Side-chain replacements in a minibinder against an AIG2-like protein

The target is a gamma-glutamylcyclotransferase AIG2-like domain-containing protein from Aminobacterium mobile, with this sequence: MIVYFAYGSNLDKEQMQNRCPSSCFLCKALLENYKLAFTRKSTKRGGGVADIVESVGSRVWGVVYQLDERELELLDKREGYDPNRKKNMEKNCYIRKELTVCMDGYERKQIMAYAYQVQEPSSSHIPPSRKYLNQIISAAEFWGIDPEYIEELKSISVSCD

The starting design is a 63-residue minibinder: NKNSHEVDEDDIKLIIKALKFIIKIIEEAKKKGRSLTEIEIRKIISLLLFIIYLMTGIKPKSE

Structure prediction before any mutation:
């Protein structure tokens, strides 16, 4: 049983189904004491990509999916994480972590979920492209994520053309 | 030794939701007059494993 917390572009149901065809949405979820940040440049995305950084009192909204074991390997590859890498660790784009998230609509129910965090984050904001941020915002709206959080997403500084 | 796992109200709600997902997958195949695909079978198995986890508190192995 694999539980995965998505907070970036994998909020996009179509993208997630293409990457992990047997993935199943379980619920919206809240990661406490983290904040959403954009800490790594991606040439493919044309700007900063989403990350989660520890921040007491902050939160990150996302969703939890259930995956099978084969799909965890596919997701690792997509996130640029090699679990077998012992040398040149800086080559990982993201690392897979286990975090506890609160399941929305299920009072006090928490679950351990895998999540991806940037391995070598920038200390300063790297603006995402408009297209990339809009993908996240639209996906968050689709899932009915908290409107206050969606307004926070809309305020994020994006890269200029 | 307190290995007793209580299946609380939130667990029951999650079990019901997972069962509804399984039923939806099966009904869609039946409506289209086709067999379940490999992807659909894997979705059902993953949801059943999640239900077992909620009922037992023991994380089942995926194999």
């Amino acid at each position: 049983m694999i539980v995965y917390f998505a907070y970036g572009s994998n909020l996009d149901k179509e993208q997630m189904q293409n990457r992990c065809p047997s993935s199943c949405f379980l619920c919206k979820a809240l990661l406490e004491n983290y904040k959403l940040a954009f800490t790594r440049k991606s040439t493919k995305r044309g700007g900063g990509v989403a990350d989660i950084v520890e921040s007491v009192g902050s939160r990150v909204w996302g969703v939890v999916y259930q995956l099978d074991e084969r799909e965890l390997e596919l997701l690792d590859k997509r996130e640029g994480y090699d679990p077998n890498r012992k040398k040149n660790m800086e080559k990982n784009c993201y690392i897979r972590k286990e975090l506890t998230v609160c399941m929305d609509g299920y009072e006090r129910k928490q679950i351990m979920a895998y999540a991806y965090q940037v391995q070598e984050p920038s200390s300063s904001h790297i603006p995402p492209s408009r297209k990339y941020l809009n993908q996240i915002i639209s996906a968050a709206e689709f899932w009915g994520i908290d409107p206050e959080y969606i307004e926070e997403l809309k305020s994020i500084s994006v890269s200029c053309d | 030794n307190k290995n007793s796992h209580e299946v609380d109200e939130d667990d029951i709600k999650l079990i019901i939701k997972a069962l509804k997902f399984i039923i939806k997958i099966i009904e869609e195949a039946k409506k289209k007059g086709r067999s379940l695909t490999e992807i659909e079978i894997r979705k059902i198995i993953s949801l059943l494993l999640f239900i077992i986890y909620l009922m037992t508190g023991i994380k089942p192995k995926s194999e």

All structures and binding changes here are a computational model's predictions, not experimental observations.

The site combines hydrophobic target residues, including M1, L26, M103 and I111, with polar ones such as S22 and Q66 and the charged D68, R70 and K109. The binder's first helix lies against the target loop carrying Y106 and K109. Its second helix crosses the target's S22, C24, Q66 and L26, then leads into a tail beside target M1. Every replacement is made in the binder, and each mutant is compared with the parent sequence, meaning the best design so far.

When F to Y at position 50 and P to E at position 60 are introduced, predicted binding weakens. In the parent sequence, F50 on the second helix rests against the target's M1, L26, Q66 and I111, while P60 in the tail meets the same M1. The mutant has no reliable bound structure. Adding a hydroxyl and a charge beside this largely hydrophobic patch may be costly, though either could be responsible.

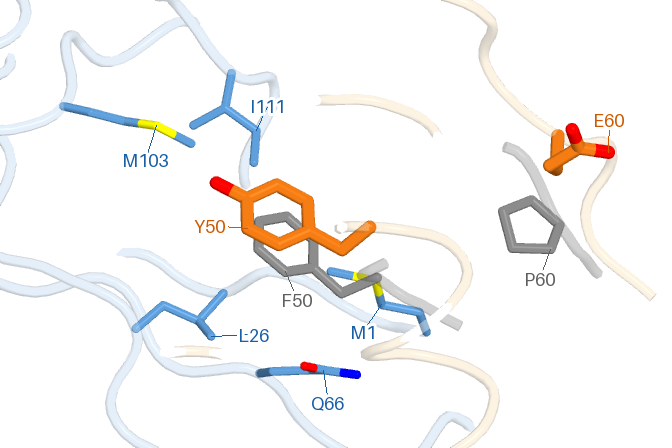
F to Y at 50 and P to E at 60, with old side chains gray, new ones orange, and target residues, including M1, L26 and I111, blue. Here and below, any dashes link polar atoms that lie close in one sampled model; the text follows the consensus of the predictions, so the two can differ.

For E to K at position 38 with L to F at position 49, both on the second helix, predicted affinity declines. The binder's E38 forms a salt bridge with target R70, whereas its L49 only grazes target M1 and Q66. The new contacts are uncertain, but lysine would plausibly turn that attraction into repulsion.

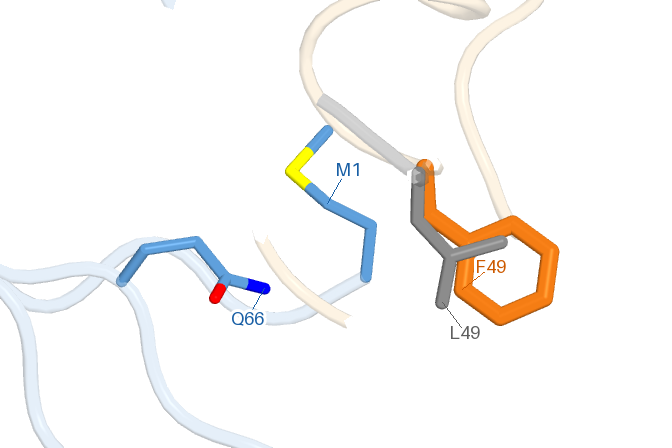
L to F at 49, beside target M1 and Q66.

With K to R at position 59 and E to Q at position 63, both in the tail, the binder is predicted to hold the target more tightly. Lysine 59 hardly reaches target M1, but arginine lies against target M1 and V3 and hydrogen-bonds to the backbone of target M112. Its broad guanidinium group suits both jobs. Position 63 makes no lasting contact before or after, so R59 is the likelier contributor, although it is not tested alone. Both replacements enter the parent sequence.

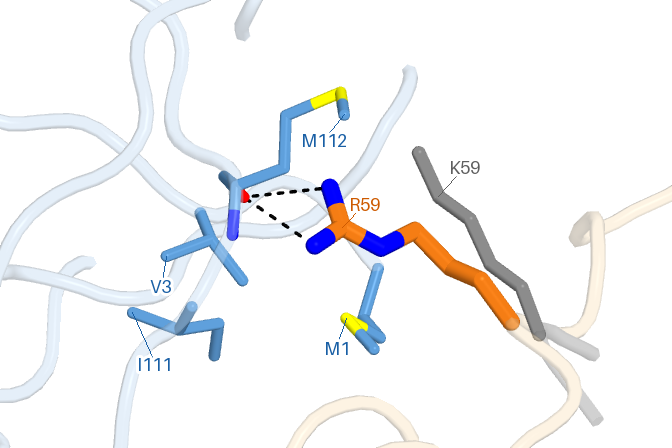
K to R at 59, with target M1, V3, I111 and M112.

It would seem that D to E at position 11 with L to W at position 14 leaves predicted affinity much lower. On the first helix, D11 pairs with target K109, and L14 nestles among target M103, Y106 and K109. The model cannot place this mutant with confidence. Glutamate keeps the charge but moves it outward, and tryptophan may be too bulky for the space leucine fills.

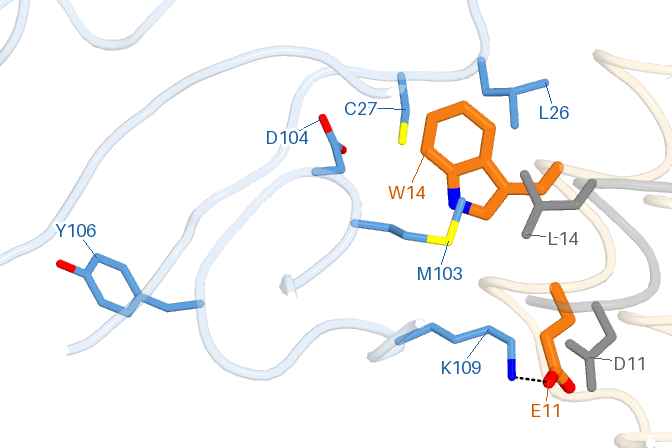
L to W at 14 and D to E at 11, near target M103, Y106 and K109.

When D to K at position 10 and S to R at position 62 are introduced, modelled binding is greatly weakened. The first helix's D10 touches target Y106 and hydrogen-bonds to the backbone of target E107, while the tail's S62 hydrogen-bonds to target E69. No dependable complex emerges. Lysine cannot accept a hydrogen bond as aspartate does, and it may also be repelled by target K109.

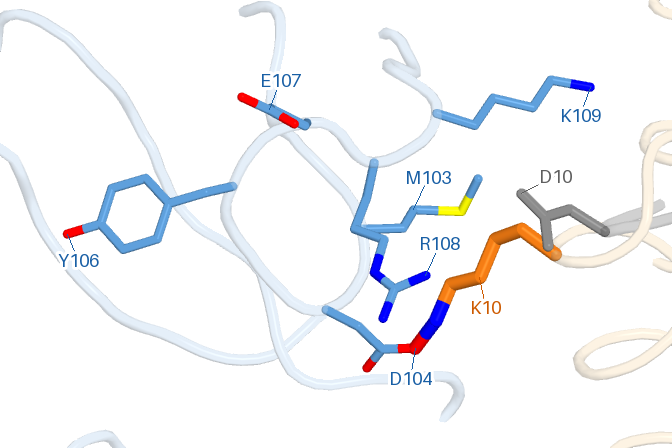
D to K at 10, beside target Y106, E107, R108 and K109.

The prediction for D to V at position 10 with S to W at position 46 is a steep decline in affinity. Valine removes the carboxylate that faces the target's E107 backbone. On the second helix, S46 lightly brushes target M1, Q66, L67 and D68, and a rigid indole might crowd them. With the mutant's placement unresolved, both explanations remain inferences.

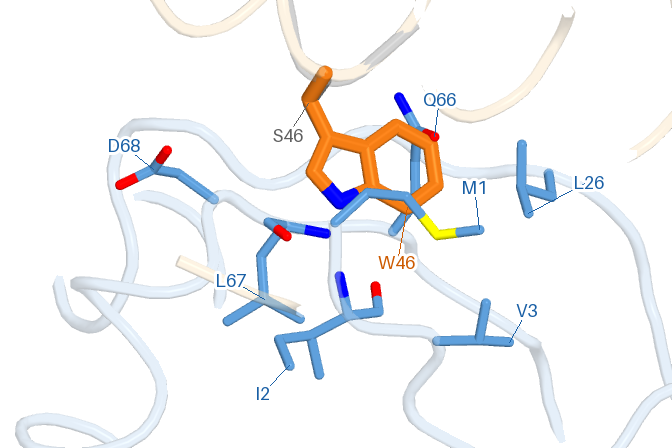
S to W at 46, overlaid on the parent's pose near target M1, Q66, L67 and D68.

As for I to F at position 39, F to H at position 50 and K to R at position 61, this mutant is expected to bind far more loosely. The second helix's I39 and F50 cover target P21 and target M1 and L26, respectively, while the tail's K61 scarcely meets target E69. There is no trustworthy new structure, but polar histidine is probably a poor partner for methionine and leucine, and a ring at 39 may fit badly.

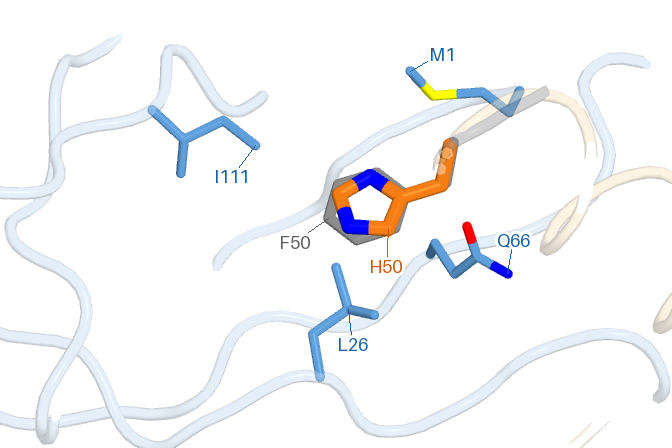
F to H at 50, overlaid on the parent's pose with target M1, L26, Q66 and I111.

It appears that K to G at position 43 with F to W at position 50 leaves computed affinity far lower. The second helix's K43 lies along target S22 and C24. Glycine has no side chain to offer them and tends to destabilize helices, while tryptophan may not fit against target M1 and L26 as phenylalanine does. The model settles on no clear arrangement that could separate these effects.

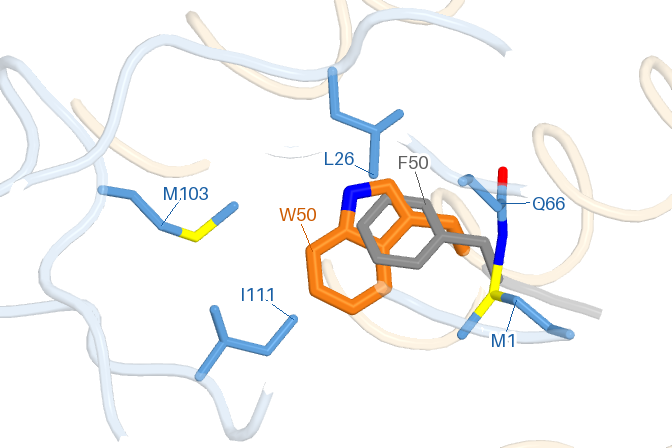
F to W at 50, among target M1, L26, M103 and I111.

When L to M at position 14 and S to L at position 46 are introduced, predicted binding improves. Where serine made only glancing contact, L46 packs against target C24, Q66 and L67, and its backbone hydrogen-bonds to that Q66. Binder M14 keeps leucine's contact with target M103 but loses target Y106 and K109. Elsewhere, binder D8 gains a salt bridge to target K109, and binder R59 and P60 engage target M1 further. Leucine may fill spare room, or flexible methionine may let the binder settle differently. Both replacements are carried forward.

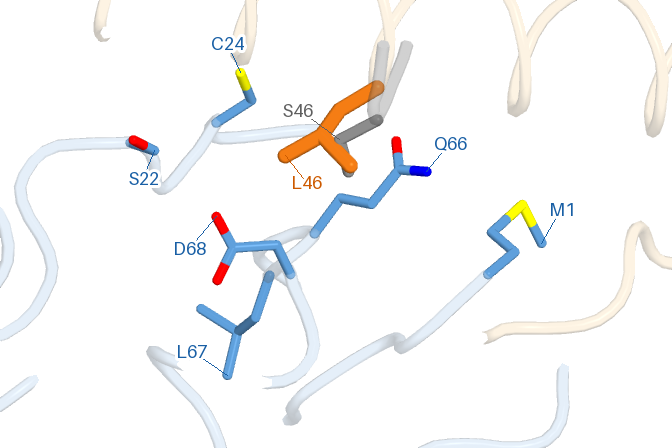
S to L at 46, with target C24, Q66 and L67.

For D to S at position 11, L to M at position 46 and R to P at position 59, computed affinity falls sharply. Serine 11 loses the salt bridge to target K109, and proline 59 gives up arginine's packing and hydrogen bonds with target M1 and M112. The tail's P60 and S62 also lose hydrogen bonds to target M1. Binder M46 still lies against target Q66 and L67, so the loosened tail and missing charge pair seem the likelier causes.

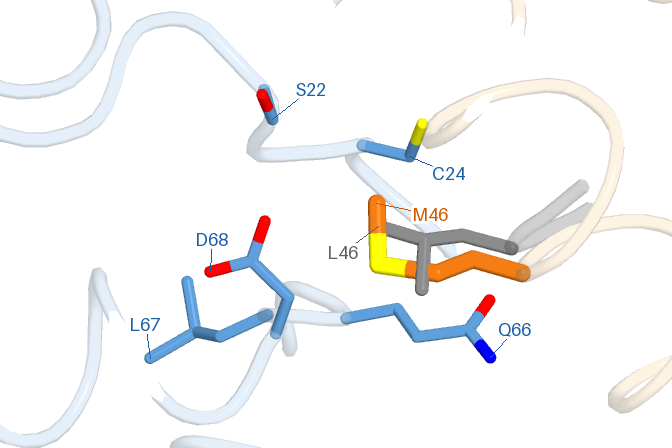
L to M at 46, beside target S22, Q66, L67 and D68.

With D to S at position 8 and R to A at position 59, the binder is predicted to bind much more loosely. D8, in the loop before the first helix, pairs with target K109, and R59 holds the target backbone at M1 and M112. Neither short substitute keeps a steady contact, and binder P60 and S62 lose contacts with target M1 and I2. This suggests that arginine helps anchor the whole tail, though the lost salt bridge may matter too.

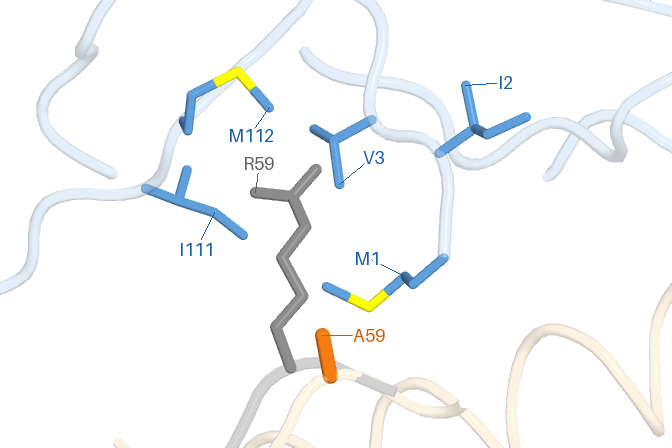
R to A at 59, near target M1, I2, V3 and M112.

It would seem that R to Q at position 42 with K to R at position 43 leaves modelled affinity much lower. On the second helix, R42 touches target S22 and forms a salt bridge with target D68, despite the like charge of target R70 nearby. Glutamine would remove the attraction along with the repulsion, and arginine at 43 may sit less neatly on target S22 and C24. The mutant's own contacts cannot be read reliably.

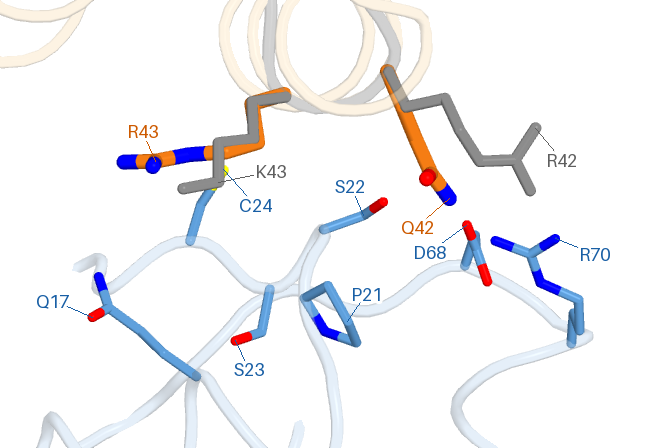
K to R at 43 and R to Q at 42, overlaid on the parent's pose near target S22, C24, D68 and R70.

When D to E at position 10, L to R at position 49 and F to V at position 50 are introduced, predicted binding weakens greatly. In the parent sequence, D10 now touches target K109, and F50 covers target M1, L26 and M103. No convincing complex is found. Valine probably cannot span that patch, and arginine at 49 would bring a charge to its edge.

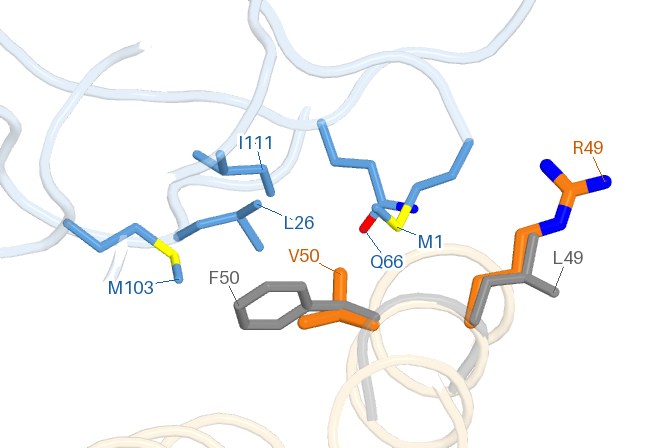
F to V at 50 and L to R at 49, overlaid on the parent's pose with target M1, L26 and M103.

The prediction for K to M at position 17 with F to M at position 50 is a large drop in affinity. The first helix's K17 only skims target F25 and L26, which points suspicion toward the well-packed position 50. Methionine is hydrophobic but lacks a flat ring, so shape may matter there. The binding geometry is uncertain, however, and the lost lysine could contribute.

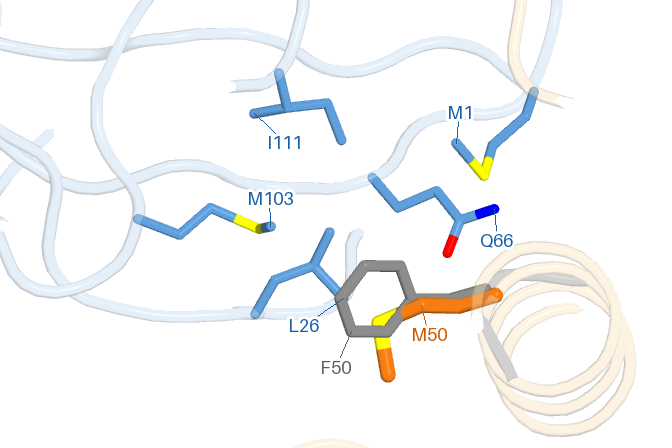
F to M at 50, overlaid on the parent's pose beside target M1, L26 and M103.

As for K to R at position 43 with L to V at position 46, the mutant is expected to bind far more loosely. The binder's K43 and L46 both lean on target C24, with L46 also reaching target Q66 and L67. The new contacts are unresolved. Valine is shorter and less comfortable in a helix, but arginine at 43 also appears in an earlier weakened mutant, so either could be at fault.

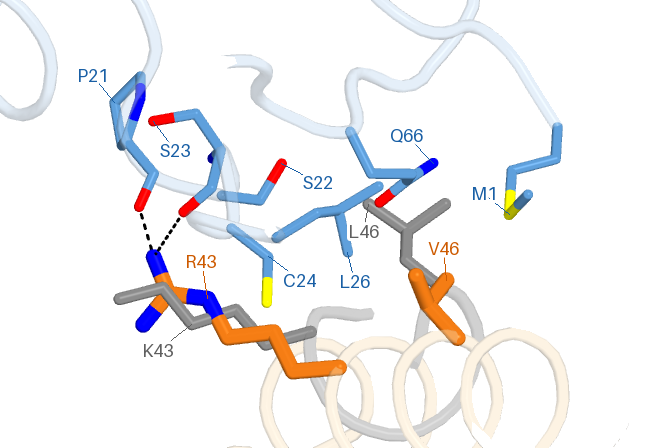
K to R at 43 and L to V at 46, near target S22, C24 and Q66.

It appears that L to M at position 49 with Q to Y at position 63 leaves predicted affinity about where it was. Methionine 49 rests on target M1, which leucine only brushed, while tyrosine at the tail's tip merely grazes target D68 and E69. The added packing brings no evident benefit, and neither replacement is kept.

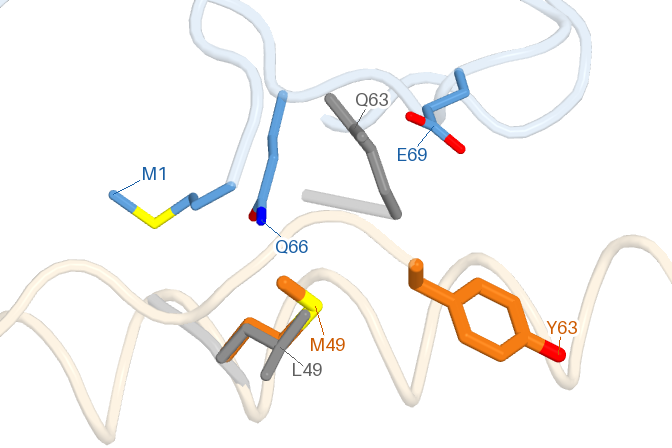
L to M at 49 and Q to Y at 63, with target M1, Q66 and E69.

When F to M at position 21, E to K at position 28 and L to S at position 46 are introduced, predicted binding improves. On the first helix, M21 settles against target F25, which phenylalanine hardly reached, perhaps because methionine bends more freely. Position 28 has no steady contact in either form. The restored S46 keeps the contacts with target C24 and Q66, including the backbone hydrogen bond, so these do not require leucine.

Elsewhere, binder K17 gains a salt bridge to target D104, and binder D11 and Y53 gain packing against target K109 and M103, respectively. Binder R42 no longer sits close to target R70, while binder K43 and S62 lose their packing on target S22 and I2. The interface seems to readjust broadly, and no single replacement can take the credit. All three are kept.

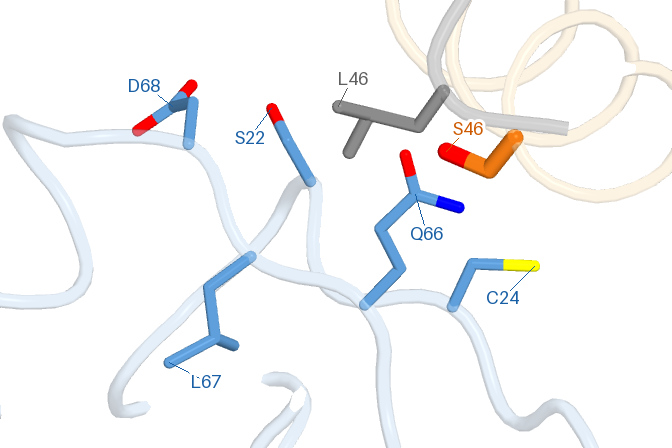
L to S at 46, beside target C24, Q66 and L67.

This is the best design overall, predicted to bind far better than the start: NKNSHEVDEDDIKMIIKALKMIIKIIEKAKKKGRSLTEIEIRKIISLLLFIIYLMTGIRPKSQ

It differs from the start by carrying M14, M21, K28, R59 and Q63.

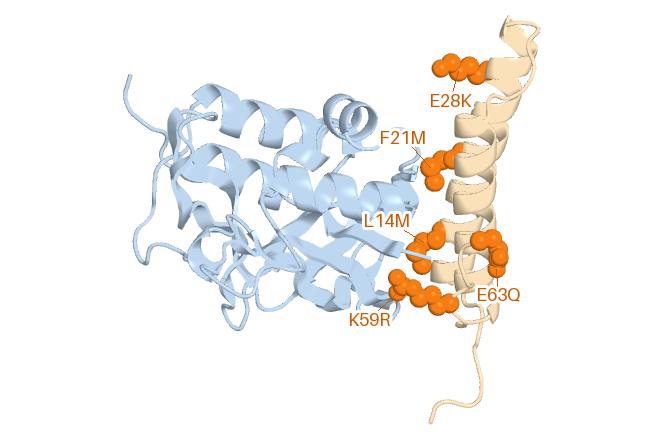
The whole final complex, with the target pale blue, the binder pale orange, and side chains that differ from the start as orange spheres.

The predictions favor a hydrophobic center built around binder F50, which covers target M1, L26, C27 and M103. The binder's M14, Y53 and L54 also gather on that M103, while its M21, I39 and L47 meet target F25, P21 and C24, respectively. Around this center they favor complementary charges: binder D8 and D11 for target K109, binder K17 for target D104, and binder R42 for target D68. They also favor aspartate at binder position 10, lysine at 43, serine or leucine at 46, and a tail whose R59 and P60 hydrogen-bond to the target backbone.

The changes to avoid are less certain, because every replacement comes with others. Predicted binding falls in every mutant that replaces the binder's F50, whether with another ring or an aliphatic chain, and in every one that alters its D10 or K43. It also falls in those that remove a salt-bridging charge, put tryptophan at 14 or 46, or trade the long arginine at 59 for alanine or proline.